Q: A helical glutamate on this MaoC-like domain-containing protein touches all three binding loops of the starting nanobody.

The target is: MSDVISESALKSAKTEKNQKIYWDELKEGEQFSYGHYQVSEHENIDFAKRYDPMEFHVDPEKAKLSPIGALCASGIHTLGIMQRLTFDNIYTNWHIVAGRELRKCQFRLPVFVDDCLTVNMTIAKLSVDTRSDRGNAELTFDVKNAKGKTVLEVEGEIVLQRFPSI

The nanobody is: EVQLVESGGGLVQPGGSLTLSCAASGSIFIPSFMAWYRQAPGKKRELVAGILDDGRTYYADSVKGRFTISRDNAKNSVYLQMNSLRAEDTAVYYCAVRVSLGTPELHWGQGTLVTVSS

The two are predicted to dock like this:
């Protein structure tokens, strides 16, 4: 009798191991530092040719003649990298309903080929949504290069599920 | 490594009471979230009650008014007082702990069986 229950409990424990975080567990002011992402020349040019084909993003020789002075990533590409790092380290563990807003996207410095990016995120503000089963989180992001300099700052808002009341 | 030891399960008649206990050892941190889950045969594991390190508590609607969660941060322990037990409360009850939002995995106990039967 007990062996059967223990075996079932063990199998269930393994399948339920990674319960996601509800809005209710979040704390204002909590800070996260995560990830690294290296931007290769191939990736830089490939993205820019598709989505932002400014000469200084796609052509190394013309970029040398630009005020920036070297090939650099599209700002939109840097924003996408921030989202990917945040998904891999944060959102995959949270009960996300949806992104609500990206506001204040400030491109502070160029991101050069072979630069390595990291993200610092802060939970800036928490509020209950108009739907009582949801909560909102205002997040700030500070993307840094390998020299520790800020290349991108973002403010955004996401919606999460709250602890079930059923 | 965090290790969780549950106790307090057993057989009880409808309307009866039990107190479940769980001690978290092997961590020097006060866990940000401690909780009780339960799983009846053939059903998904469900969150029954949770408590944060600042004292905020959350309960499933099916247990509100009957169950009370509490924690003792000095002992890294969490308790579930279960009153007015019903047959539908029969399940294996699991203690679960999240140490911090930055270490998001839950740590689980092995479970303790609660049977409510006349």
């Amino acid at each position: 009798m007990s062996d059967v229950i223990s075996e079932s409990a063990l199998k269930s424990a393994k399948t339920e191991k990674n319960q996601k975080i509800y809005w209710d567990e979040l704390k204002e002011g909590e800070q996260f530092s995560y990830g690294h992402y290296q931007v290769s020349e191939h990736e830089n040019i490939d993205f820019a040719k598709r989505y932002d084909p400014m000469e200084f993003h796609v052509d190394p020789e013309k970029a040398k003649l630009s005020p920036i002075g070297a090939l650099c990533a599209s700002g939109i590409h840097t924003l996408g990298i921030m989202q990917r790092l945040t998904f891999d380290n944060i959102y995959t563990n949270w009960h996300i309903v949806a992104g609500r807003e990206l506001r204040k996207c400030q491109f502070r410095l160029p991101v050069f080929v072979d630069d390595c990016l990291t993200v610092n995120m802060t939970i800036a503000k928490l509020s209950v949504d108009t739907r009582s089963d949801r909560g909102n989180a205002e997040l700030t992001f500070d993307v840094k290069n390998a020299k520790g300099k800020t290349v991108l700052e973002v403010e955004g808002e996401i919606v999460l599920q709250r602890f079930p009341s059923i | 490594e965090v290790q969780l030891v549950e106790s307090g399960g057993g057989l009880v008649q409808p309307g009866g009471s039990l107190t479940l206990s769980c001690a978290a050892s092997g961590s020097i941190f006060i866990p940000s979230f401690m909780a009780w889950y339960r799983q009846a045969p053939g059903k998904k594991r469900e969150l029954v009650a949770g408590i944060l390190d600042d004292g905020r508590t959350y309960y499933a609607d099916s247990v509100k008014g009957r169950f009370t969660i509490s924690r003792d941060n000095a002992k890294n322990s969490v308790y579930l007082q279960m009153n007015s037990l019903r047959a539908e409360d029969t399940a294996v009850y699991y203690c679960a702990v999240r140490v911090s939002l930055g270490t998001p995995e839950l740590h689980w106990g092995q479970g303790t069986l609660v049977t409510v039967s006349s």

How do they meet?

A: Numbering each chain sequentially, that glutamate is E25. Binder F33, L52 and L101 lie against it, and R98 forms a salt bridge with it. Every structure and outcome here is computed, not measured. Each mutant is compared with the parent, the best design so far.

Q: What does P104→T do in CDR3?

A: The modelled interaction gets stronger, and T104 is kept. Proline only rests on target N93. In a shifted pose, threonine also hydrogen-bonds to the target backbone at N18 and Q19, probably helped by a hydroxyl and backbone NH that proline lacks.

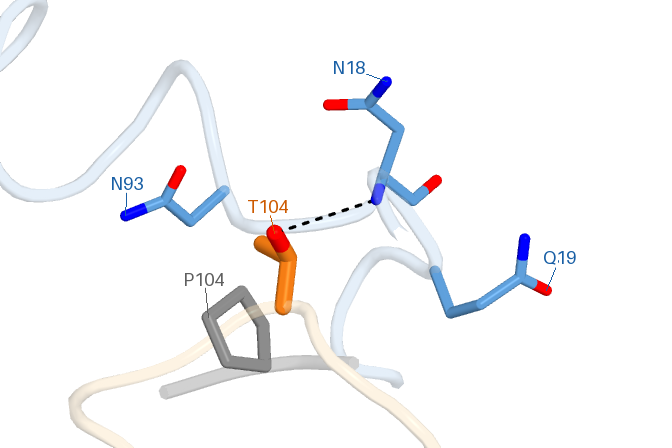
P104→T near target N18, Q19 and N93 (blue), with the old side chain (gray) overlaid on the pose of the new (orange). Each close-up shows one of several predicted models, with close polar atoms joined by dashes; the description keeps to bonds found in a majority of the models.

Q: And D54→W in CDR2 with R98→F, T103→F and T104→Q in CDR3?

A: The predicted interaction is much weaker, with no reliable pose. Losing R98's salt bridge to target E25 is a plausible cause, but the mutations cannot be separated.

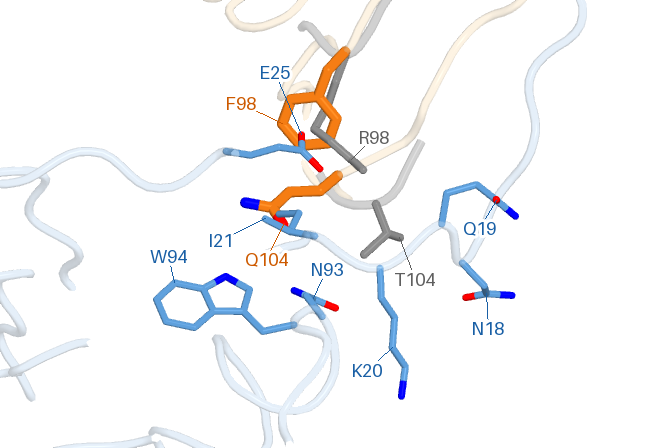
T104→Q and R98→F overlaid on the parent's pose, near target N18, Q19 and E25.

Q: What about F33→T in CDR1?

A: It greatly weakens the modelled interaction. The ring touches target E25 and F163, whereas threonine only hydrogen-bonds to E25. Binder L101 also leaves target E30 and F32, so lost packing may be the cost in this parent.

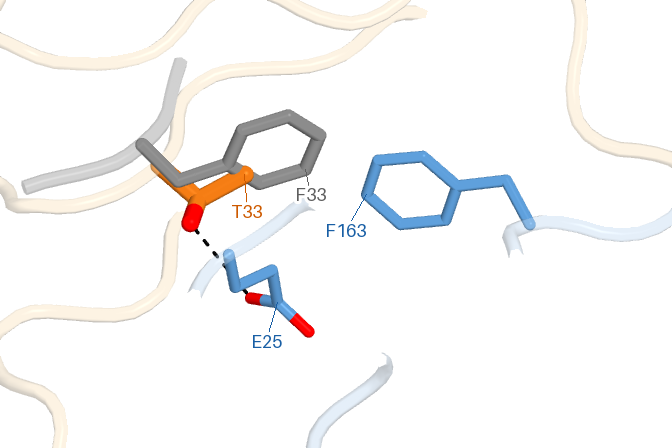
F33→T beside target E25 and F163.

Q: Does G102→R in CDR3 matter?

A: Predicted strength is about the same, so the parent stays. Glycine has no stable partner, while arginine reaches target E30 with a salt bridge, bonds to Q31's backbone and touches F32. These contacts do not explain the flat result.

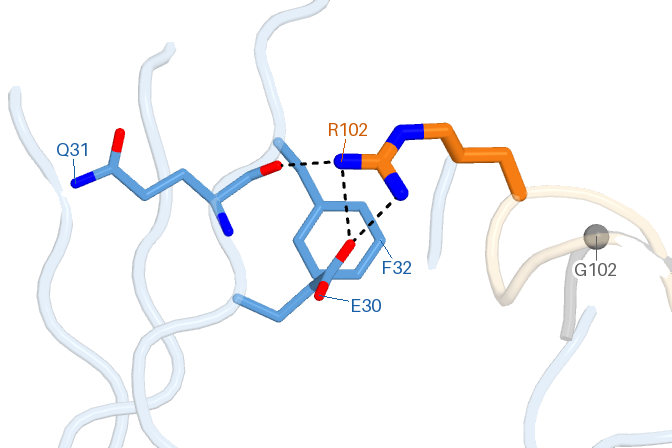
G102→R with target E30, Q31 and F32.

Q: How about L52→T, R56→F and Y58→F in CDR2, plus E105→S in CDR3?

A: The modelled interaction becomes far weaker, and the placement is uncertain. Phenylalanines cannot reproduce the hydrogen bonds from R56 and Y58 to the target backbone at L26 and P164, though the other mutations may also contribute.

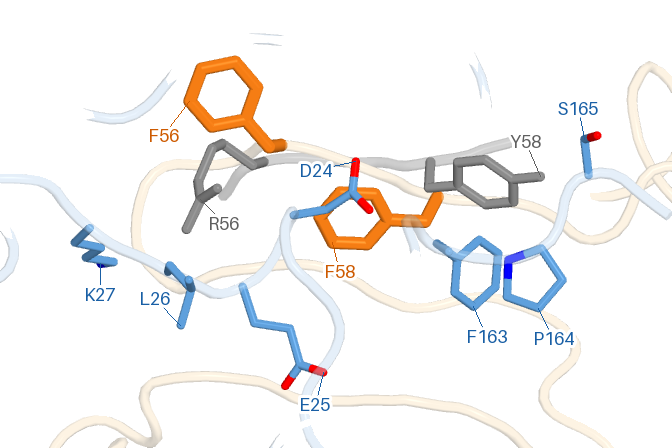
Y58→F and R56→F near target L26, F163 and P164.

Q: And L52→H alone?

A: This mutant's predicted interaction is much weaker. Histidine keeps leucine's contact with target E25, touches L26 and bonds to the D24 and E25 backbones. Binder Y58 loses its bond to target P164, but that hardly explains so large a drop.

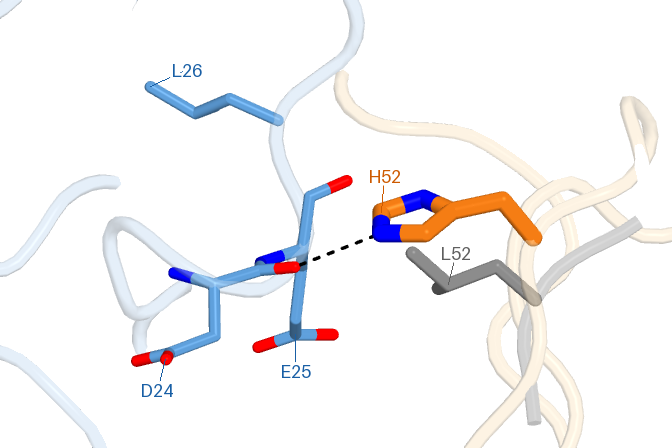
L52→H beside target D24, E25 and L26.

Q: What if L52→H and G102→R come with S32→K and D53→T?

A: Together they strengthen the modelled interaction, and all four join the parent. The pose shifts. In CDR1, K32 gains a salt bridge to target E30. In CDR2, H52 bonds to target D24's backbone, and T53 replaces a salt bridge to target K27 with a hydrogen bond. R102 now lies on target F32 and bonds to S33, N89 and N93. Neither H52 nor R102 helps alone, so either the other mutations or the combination may be responsible.

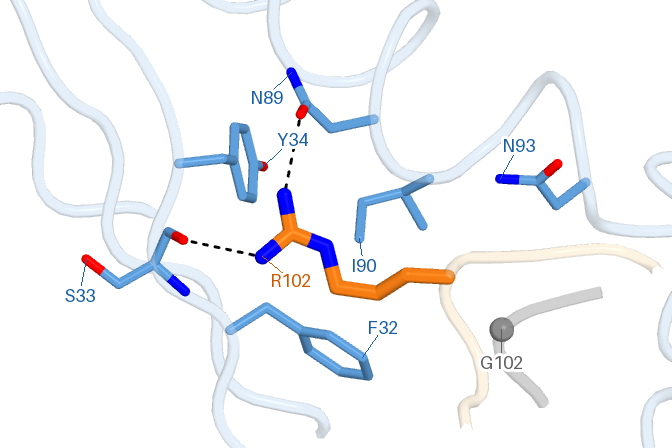
G102→R among target F32, S33, N89 and N93.

Q: What happens with R102→W?

A: The predicted interaction weakens. Tryptophan covers target F32, Y34 and I90 but gives up arginine's hydrogen bonds to S33 and N89. Extra nonpolar contact apparently does not replace them.

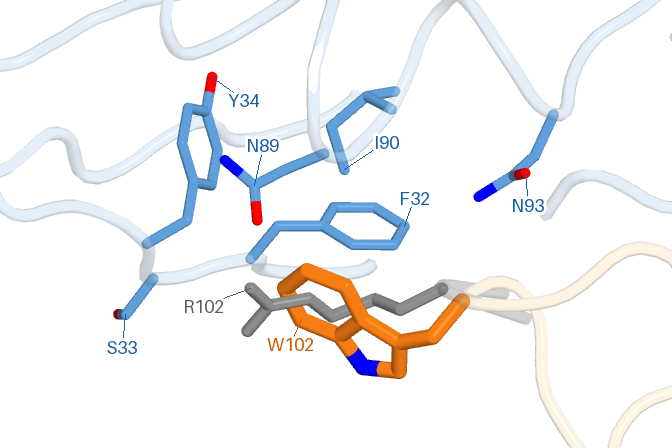
R102→W near target F32, Y34, N89 and I90.

Q: And R98→A?

A: The modelled interaction is far weaker, without a dependable pose. Arginine pairs with target E25, lies on I21 and bonds to the Q19 and K20 backbones. Alanine has neither the charge nor the reach.

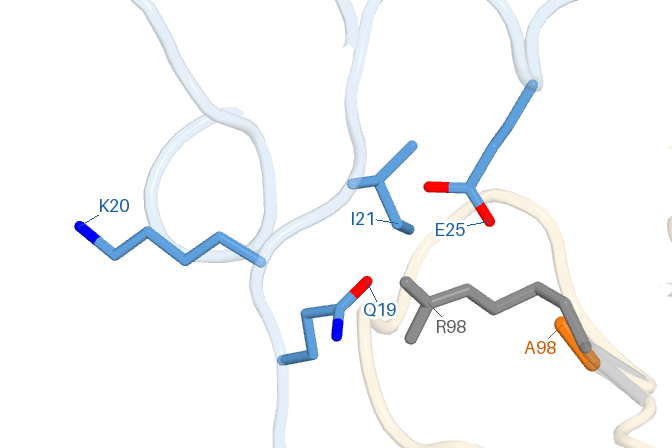
R98→A overlaid on the parent's pose, near target Q19, K20, I21 and E25.

Q: What does reverting with K32→S do?

A: It makes the predicted interaction weaker. Serine loses lysine's salt bridge to target E30 and finds no steady substitute, suggesting that this charge pair contributes to the parent.

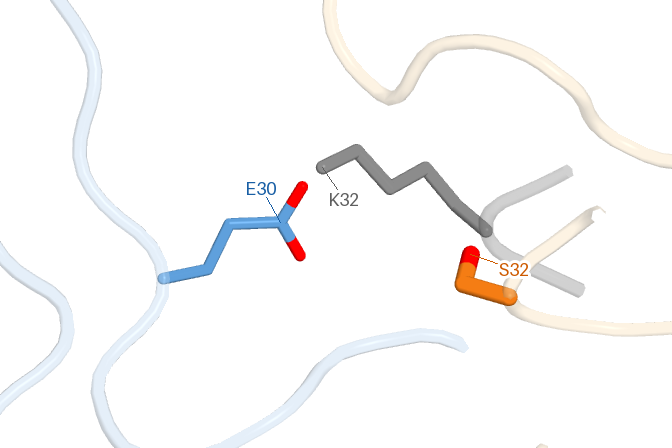
K32→S beside target E30.

Q: How does R98→H fare?

A: Modelled binding weakens sharply, and no convincing pose emerges. Shorter and mostly neutral, histidine probably cannot link target E25 to the Q19 and K20 backbones as arginine does.

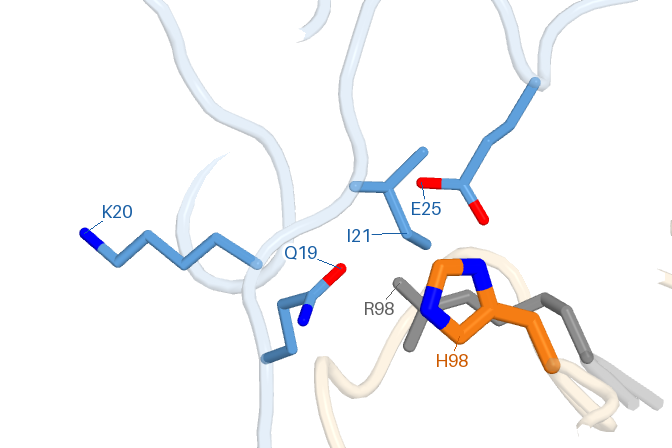
R98→H placed on the parent's pose, with target Q19, K20, I21 and E25.

Q: And E105→A?

A: The predicted interaction is essentially unchanged, so E105 stays. Glutamate only grazes target K17 and N18, which suggests little to lose. Alanine touches target E16, while binder W108 lets go of it.

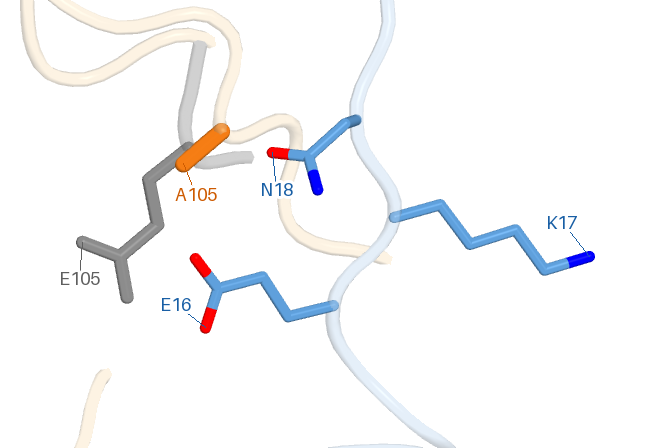
E105→A near target E16, K17 and N18.

Q: What does F33→T do in the present parent?

A: Here the modelled interaction gets stronger, and T33 is carried forward. Threonine stays against target E25 but leaves F163. The pose shifts, bringing the binder's framework Y37 onto target F163, and its V2 and L4 onto target A13. The same mutation hurts the earlier parent, so the intervening mutations may allow this compensation.

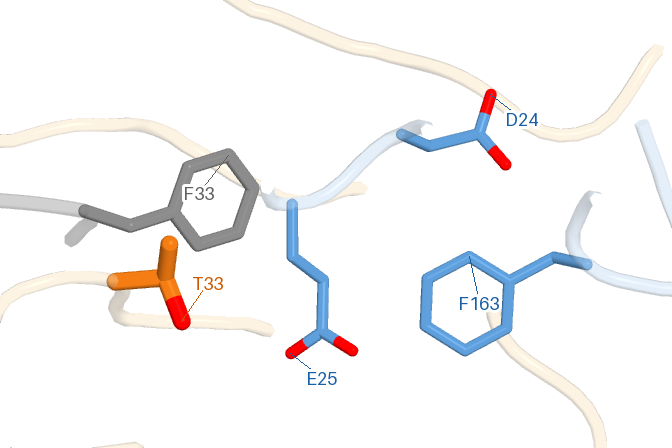
F33→T with target D24, E25 and F163.

Q: What about K32→R, Y59→M, L101→M and T104→S, across all three loops?

A: The predicted interaction is much weaker. R32 still pairs with target E30, M101 still touches target I21 and F32, and S104 still bonds to target N18 and Q19. Position 59 loses only a marginal contact. Binder Y37 and L47 lose contacts with target F163, S165 and I166, which may matter, but no single mutation can be blamed.

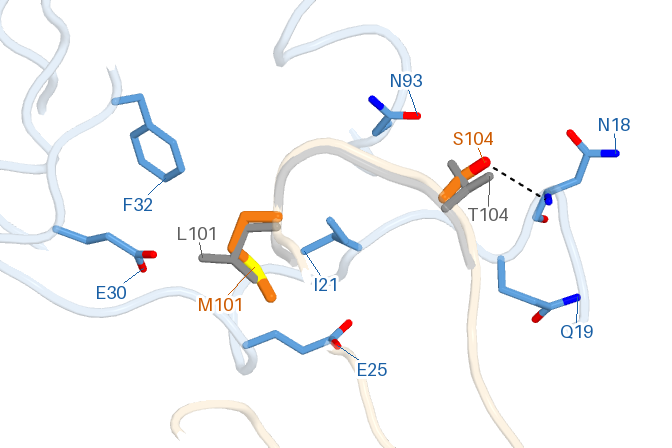
T104→S and L101→M near target N18, Q19, I21 and F32.

Q: And D54→L?

A: It weakens the modelled interaction greatly. Both side chains touch target K27, but leucine cannot complement its positive charge. The pose also moves, breaking framework contacts with target A13 and F163. Either could contribute.

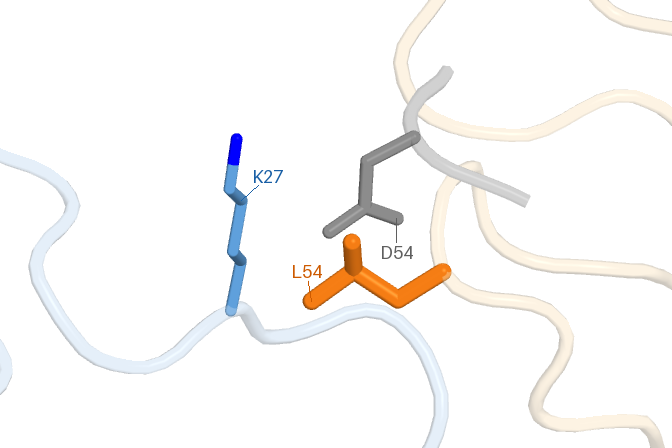
D54→L beside target K27.

Q: What comes of D54→S, R98→Y, L101→R and R102→K?

A: A far weaker predicted interaction, with no trustworthy pose. The mutant removes R98's bridge to target E25 and puts a charge where L101 meets nonpolar target I21 and F32. Both are plausible costs, but neither is isolated here.

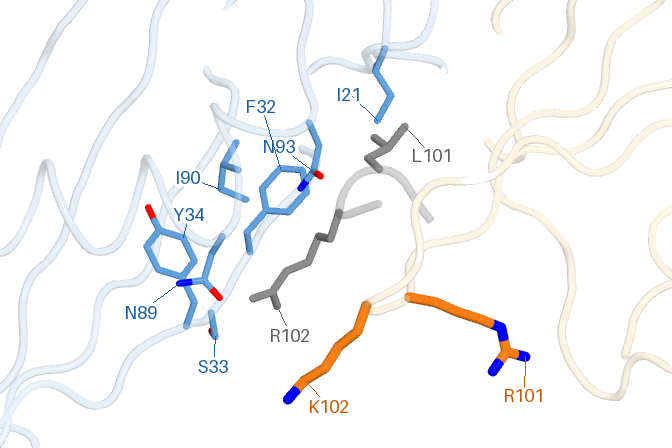
L101→R and R102→K overlaid on the parent's pose, near target I21, F32 and N89.

Q: And R98→N?

A: The modelled interaction gets much weaker, leaving the pose unresolved. Asparagine can hydrogen-bond, but its result matches those of alanine and histidine. Spanning target E25 and the Q19 and K20 backbones seems to need arginine's length and charge.

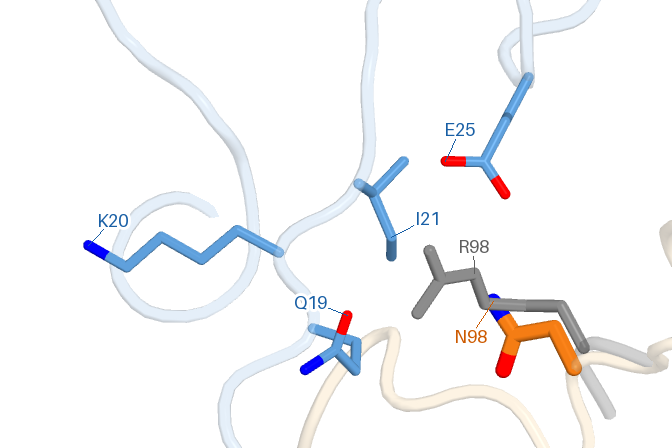
R98→N set on the parent's pose, beside target Q19, K20, I21 and E25.

Q: Which design is best overall?

A: The one carrying S32→K, F33→T, L52→H, D53→T, G102→R and P104→T. Its interface is confidently predicted, and its modelled interaction is far stronger than the starting nanobody's.

Its sequence is: EVQLVESGGGLVQPGGSLTLSCAASGSIFIPKTMAWYRQAPGKKRELVAGIHTDGRTYYADSVKGRFTISRDNAKNSVYLQMNSLRAEDTAVYYCAVRVSLRTTELHWGQGTLVTVSS

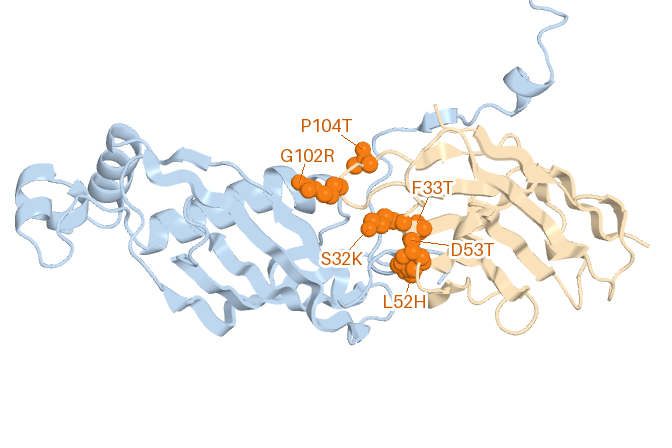
The final complex, with the target pale blue, the binder pale orange and the mutated side chains as orange spheres.

Q: So what does this target want from a binder?

A: The predictions favor positive side chains facing its glutamates: above all R98 at target E25, and also K32 at target E30. They favor T104 bonding along the target backbone at N18 and Q19, arginine over tryptophan at 102 near target S33 and N89, and aspartate over leucine at 54 beside target K27. Binder L101 covers target I21 and F32, and binder Y37, L47 and Y58 surround target F163, though none of these is mutated alone.

The predictions argue against replacing R98 or swapping well-placed charges for nonpolar bulk. They favor small T33 and accommodate H52 only alongside other mutations, so avoid moving either into another design by itself.